The target is an archaeal NifU family protein from the SUF system for Fe-S cluster assembly. The site spans its N-terminal helix, the start of a later helix and nearby loops.

Target sequence: MDLELYQENVMDHYKNPRGKKVMENATFSYTENNPLCGDEVTFYVRLDGDIIEEITFTGHGCAISLASASLLIEYLKGKEVDAIKEVTDDKIKALLGVPISHTRIKCALLSQKTVQKGLEEYNDTHN

Starting 69-residue minibinder: HKHKRYIKRIKKIIERFLELMRQLMKRFLNSENPEEAAEDFKAYYEILTNAFKAELEEVLKEMAEELAQ

In silico complex, binder last:
């Protein structure tokens, strides 16, 4: 029962991704890909002061990578921008709720890497 | 014997995986919408095989670490 619930959560976020759209007025955006499996995601973030007002993504990939993007968006929306830096590999695994094999770890972490690199690039050009 | 506890864990992991695969096949065969069922099957299969591999990797890692002591 509990294991099935966790699988259903990943499936829900894969089939019904939160925030999958282009954002026209993003504060920053960033694209990253995983050439080993062909996954690619673009994150768009709009800030209101230090608060993540809206966060969206576009892209394509396996169920784990797209569910990870959707779960990360759900987690980050409304938080302070520094929450992006605080995301760990363990947080992503906890959001997914299923164990991640060695062969899928890069899929699971792609969205974290993308939004963190996007913020890093933004900070480098604005401070 | 320390190997017995690892064998027991591996057996449980395998039994759970086979049960989940059986449930997945049953959903596919009982579906009234074959196109949607096939897409769902593919995604669930990816998730289940990933979790199965990850659980086995964890047991094997623990065994290797214990033997290295």

All structures and binding outcomes here are predictions, with no experimental measurements behind them. Initially, the binder's second helix ran from target M11, Y14 and K15, past A63 and I64, to the P99–R104 loop. Each design was built on and compared with the best so far, called the reference. Substitutions always name binder residues.

The first design was S31A+A51I. Loop residue S31 had no lasting contact, while A51 in the second helix rested on target P99. Compared with the start, predicted affinity rose, and this became the reference. I51 reached target V98 as well as P99, and binder R16 gained a salt bridge to target E4. Fuller hydrophobic packing probably helped, though A51I was not tested alone.

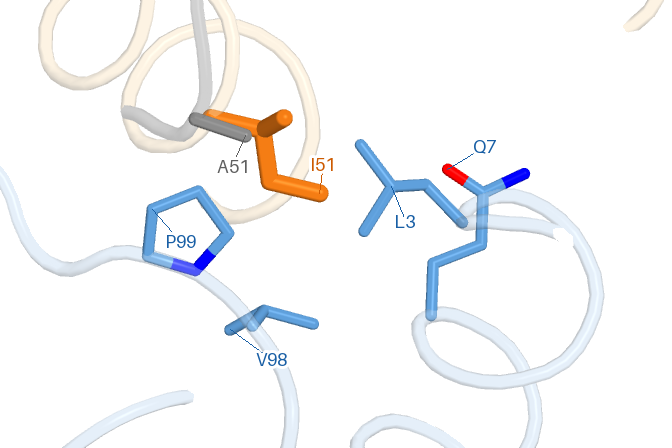
A51I beside target L3, Q7, V98 and P99, with the old side chain gray, the new one orange and target residues blue. Dashes in these pictures mark polar contacts in a single prediction; only those that persist from model to model count as bonds in the text.

Next came D40A+N50Q. D40 had met target M11 and formed a salt bridge with K15, while N50 hydrogen-bonded to target S101 and the P99 backbone. With both in place, modelled binding was far weaker. A40 lost the salt bridge, and Q50 kept the backbone bonds but lost the one to the S101 side chain. Either loss could have mattered.

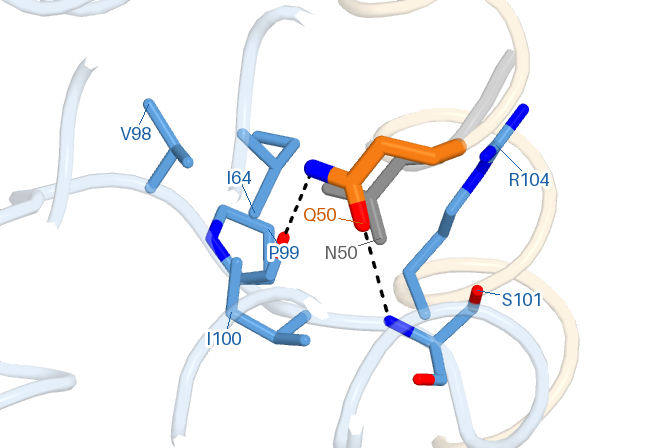
N50Q among target I64, P99, I100, S101 and R104.

L20D+K53E+E55Q changed marginal contacts: L20 in the first helix grazed target Q7, K53 grazed S101 and T103, and E55 grazed P99. The computed affinity exceeded that of the reference, so all three were kept. E53 hydrogen-bonded to target S101 and T103, while D20 and Q55 made little or no contact. A carboxylate plausibly suited those hydroxyls, and nearby target R104, better than lysine.

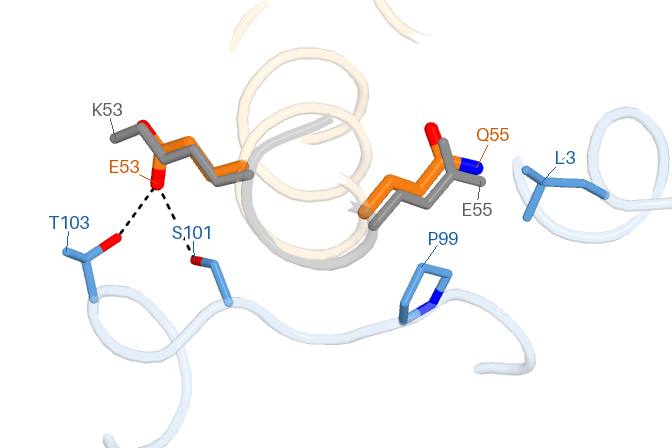
K53E and E55Q with target L3, P99, S101 and T103.

D40Y+A43F+I47T altered three residues around target M11, where D40 also met K15, A43 met Y14, and I47 met Q7, V10 and A63. The combination was predicted to make the binder far less potent. F43 reached target V10 and A63, but T47 retained only Q7 and Y40 lost K15. The added ring apparently could not make up for the lost isoleucine packing and charge pair.

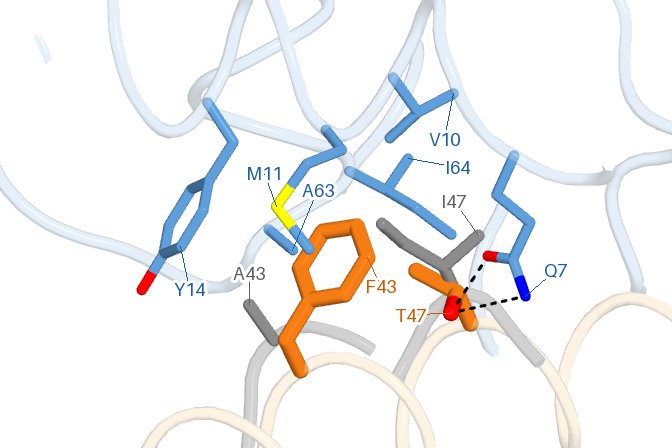
A43F and I47T against target Q7, V10, M11, Y14 and A63.

In K12Q+N50D+I51E, K12 had no regular partner, N50 bonded to the target loop, and I51 lay against target L3, V98 and P99. The predicted outcome was a large loss of affinity. D50 lost the P99 backbone bond, as expected without an amide donor. E51 hydrogen-bonded to target Y6 and Q7, but burying two carboxylates probably cost more than those bonds returned.

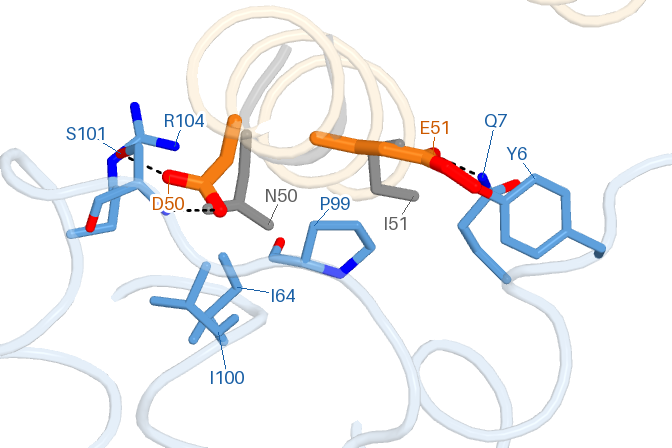
N50D and I51E near target Y6, Q7, P99, S101 and R104.

Y44L+I47F replaced a tyrosine hydrogen-bonded to target E8 and the isoleucine over target V10 and M11. After these substitutions, expected affinity fell below the reference. L44 touched target Q7 and M11 without the E8 bond, and F47 extended to Y6, I64 and A67. The broader contact may have meant crowding, or failed to repay the lost polar interaction.

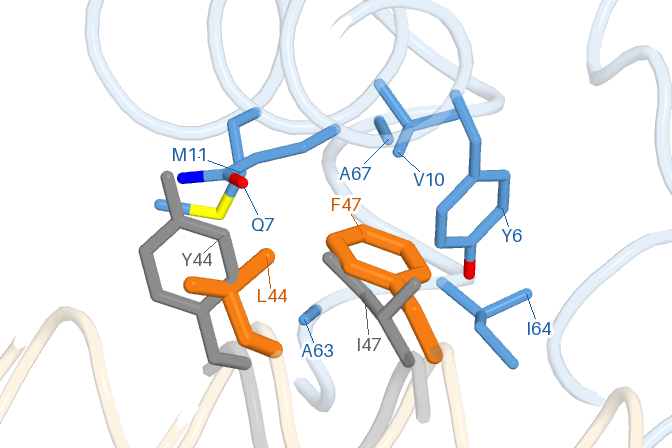
I47F and Y44L with target Y6, Q7, V10, M11, I64 and A67.

R16K+D40S followed. R16 had touched target L3 and bonded to Q7, and D40 paired with target K15. Compared with the reference, this binder showed essentially no change in predicted affinity and was not adopted. K16 formed a salt bridge with target E4, and S40 hydrogen-bonded to K15, suggesting a roughly even trade of polar contacts.

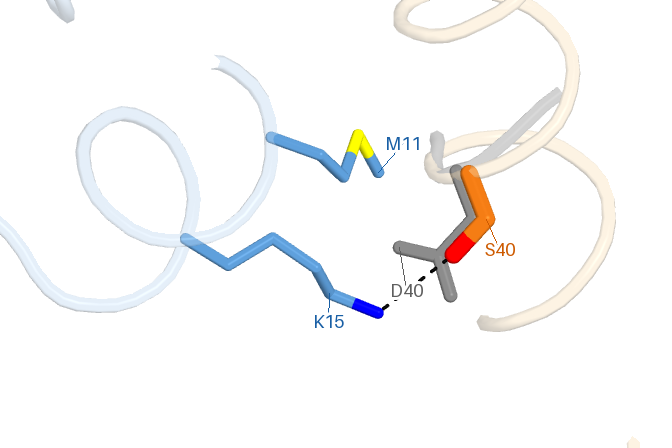
D40S beside target M11 and K15.

E36L+Y44H+A54P changed the partners of target K15, E8 and the P99–S101 stretch, respectively. With these in place, predicted binding was far weaker. No reliable bound arrangement emerged, so new contacts could not be read. Proline may have disrupted the second helix, though its effect was not isolated.

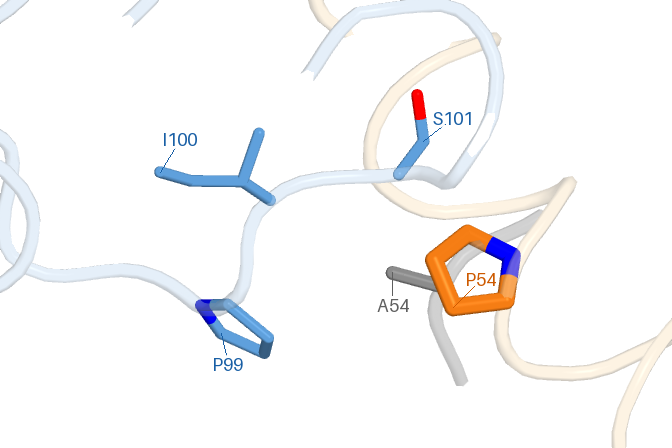
A54P next to target P99, I100 and S101.

In E36W+I47F+E53R, E36 had paired with target K15, I47 covered the V10/M11 patch, and E53 bonded to S101 and T103. The computed affinity trailed the reference by a wide margin, and the binder's placement was uncertain. Bulk at 47, a positive charge near target R104 and removal of the E36 carboxylate were all possible causes.

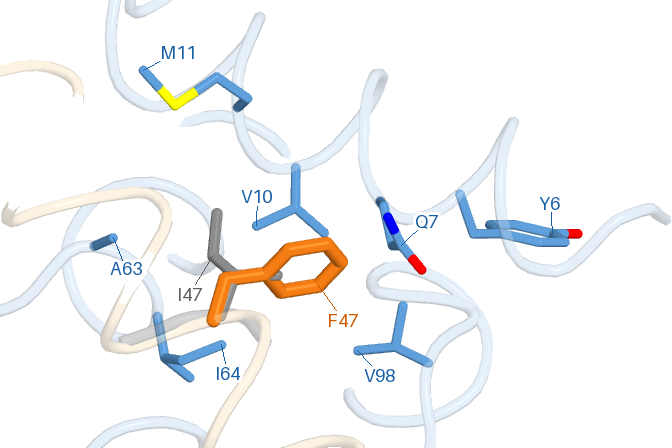
I47F, overlaid on the reference pose, among target Y6, V10, M11, A63 and I64.

Then came A38I+Y44R+L48A. A38 had no stable contact, Y44 met target E8 and M11, and L48 only brushed target Q7. These were predicted to make the binder more potent, and the design became the reference. R44 formed a salt bridge with E8 while still lying against M11, and binder D20 gained a hydrogen bond to Q7. Arginine's charge and long stem likely suited that spot, although the other substitutions may have contributed.

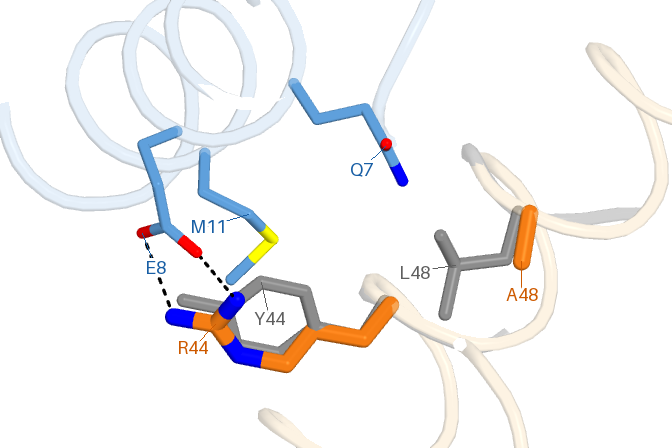
Y44R and L48A with target Q7, E8 and M11.

Q23K+E32K changed a first-helix residue and a loop residue, neither in steady contact. The prediction was about the same affinity, and the reference stayed. K23 formed a salt bridge with target E4, while K32 found no partner. That bridge may have been too exposed to water to add much.

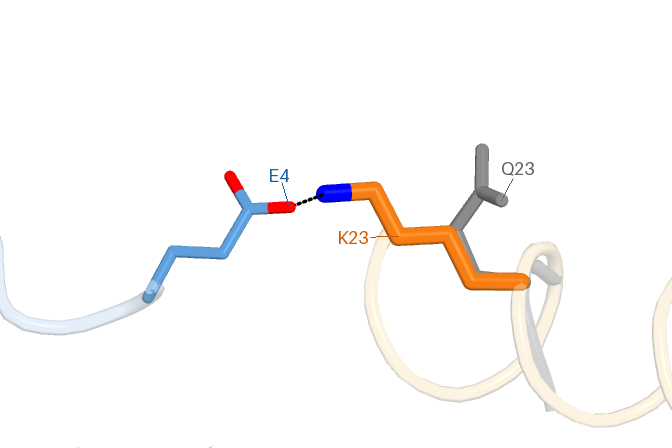
Q23K beside target E4.

E39A+R44K+A54W replaced E39, which hydrogen-bonded to target Y14, R44, which paired with target E8, and A54, which sat against the target loop. Afterwards, modelled affinity dropped sharply. A39 lost Y14, and K44 contacted target Q7 and M11 without the E8 bridge. W54 reached only the same residues as alanine, so its bulk may have displaced the helix, compounding the polar losses.

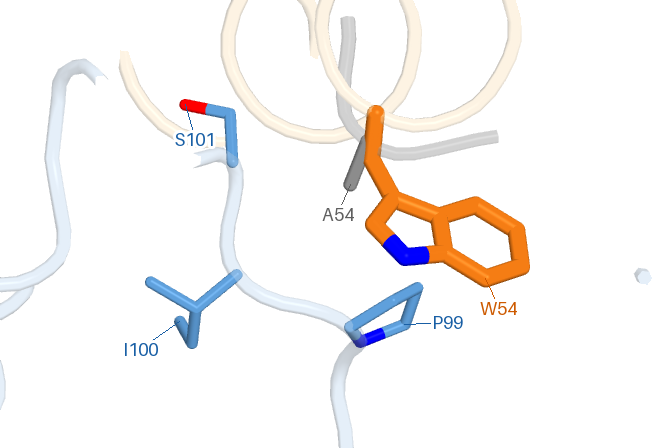
A54W against target P99, I100 and S101.

Q23K+Y45A involved two residues without persistent target contacts. Relative to the reference, the binder showed a large predicted loss of affinity. K23 merely grazed target M1, A45 had no partner, and binder R16 and D20 lost their bonds to target Q7. Since Q23K had been tolerated earlier, Y45A was the likelier cause, perhaps because tyrosine supported the binder's own fold.

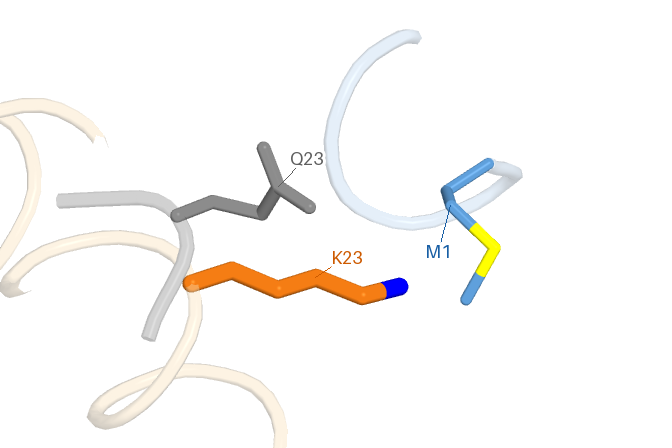
Q23K near target M1.

R44Y+I47F+N50R changed the residues facing target E8, the V10/M11 patch and the P99/S101 backbone. With this set, computed binding was far weaker, and no dependable complex was obtained. Tyrosine at 44 had served in earlier references, so crowding by F47 or R50 seemed the more plausible explanation.

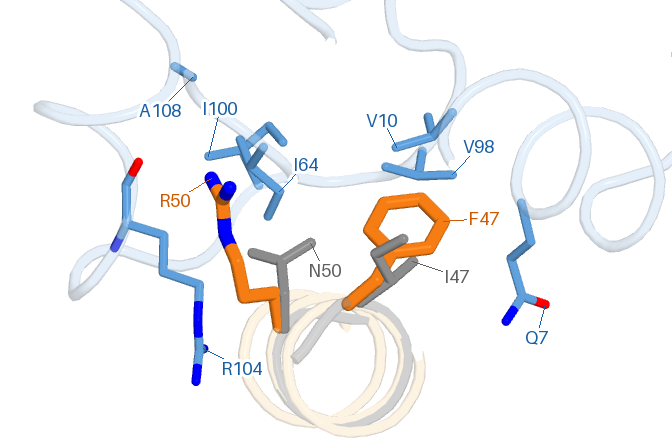
I47F and N50R, overlaid on the reference pose, near target V10, I64, V98, I100 and R104.

In A43R+E46Y+T49V, A43 had nestled against target M11 and Y14, E46 bonded to the target A63 and I64 backbone, and T49 bonded to target R104. Predicted affinity fell far short of the reference. R43 gained a hydrogen bond to Y14, but Y46 and V49 lost their predecessors' bonds, as did binder E39 its bond to Y14. Carboxylates suit the free backbone NH groups at a helix start, so losing E46 was probably costly.

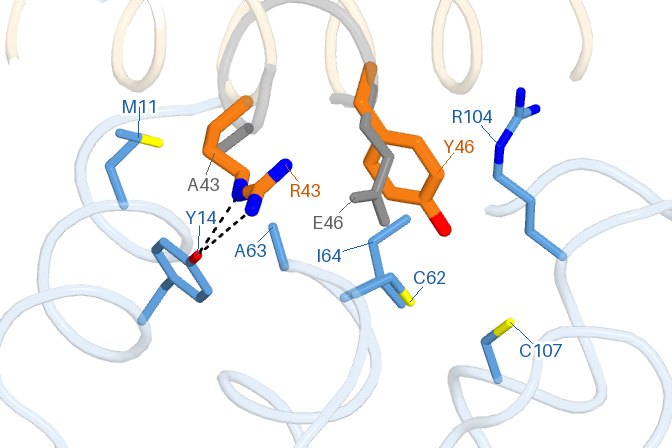
E46Y and A43R with target M11, Y14, C62, A63, I64 and R104.

N33D+E66A altered the binder's loop and the far end of its second helix, where neither residue engaged the target. The pair was predicted to leave potency about equal and was not kept. Neither new residue made a lasting contact, consistent with that result.

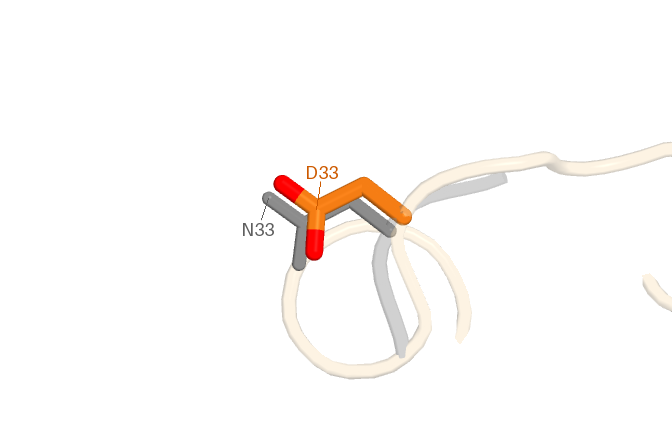
N33D, with no target residue close enough to be drawn.

In E39L+A43Y+Q55M, E39 had bonded to target Y14, A43 touched target M11 and Y14, and Q55 skimmed target L3 and P99. The predicted result was a large loss of affinity. L39 lost the bond, Y43 met Y14, C62 and A63 but left M11, and M55 stayed peripheral. The missing bond or excess bulk at 43 could account for it.

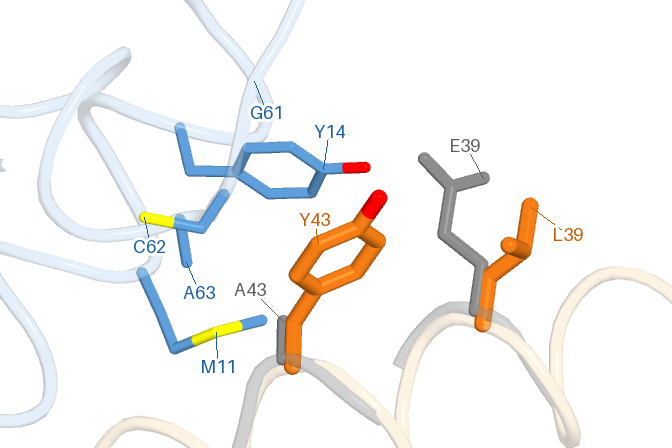
A43Y and E39L beside target M11, Y14, C62 and A63.

The best design overall was the one produced by A38I+Y44R+L48A, which also carried S31A+A51I and L20D+K53E+E55Q. Its predicted binding was far better than the start's, with a confidently modelled interface.

Final sequence: HKHKRYIKRIKKIIERFLEDMRQLMKRFLNAENPEEAIEDFKARYEIATNIFEAQLEEVLKEMAEELAQ

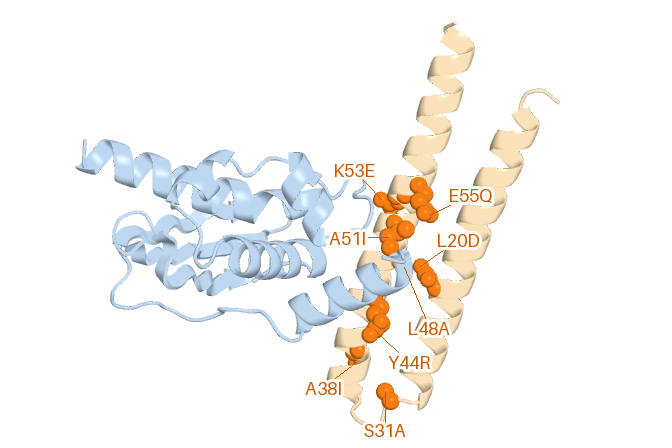
The final complex, with the target pale blue, the binder pale orange and side chains that differ from the start as orange spheres.

For this target, the predictions favored an interface carried by the binder's second helix, with an aliphatic center: I47 on target V10, M11 and A63, and I51 on target L3, V98 and P99. Small alanines at 43 and 54 appeared to let that helix sit close. Around the center, they favored matched polar groups: E46 at the target A63/I64 backbone, the N50 amide at target P99 and S101, E53 at S101, R44 at E8, and E39 at Y14. Position 40 seemed to accept either aspartate or serine opposite target K15.

The predictions disfavored designs with bulky residues at 43 or 54, proline at 54, phenylalanine or threonine at 47, a charge at 51, or any tested replacement of N50. They also argued for keeping binder Y45 despite its lack of target contact. Because the substitutions came in groups, each single-position preference remains an inference.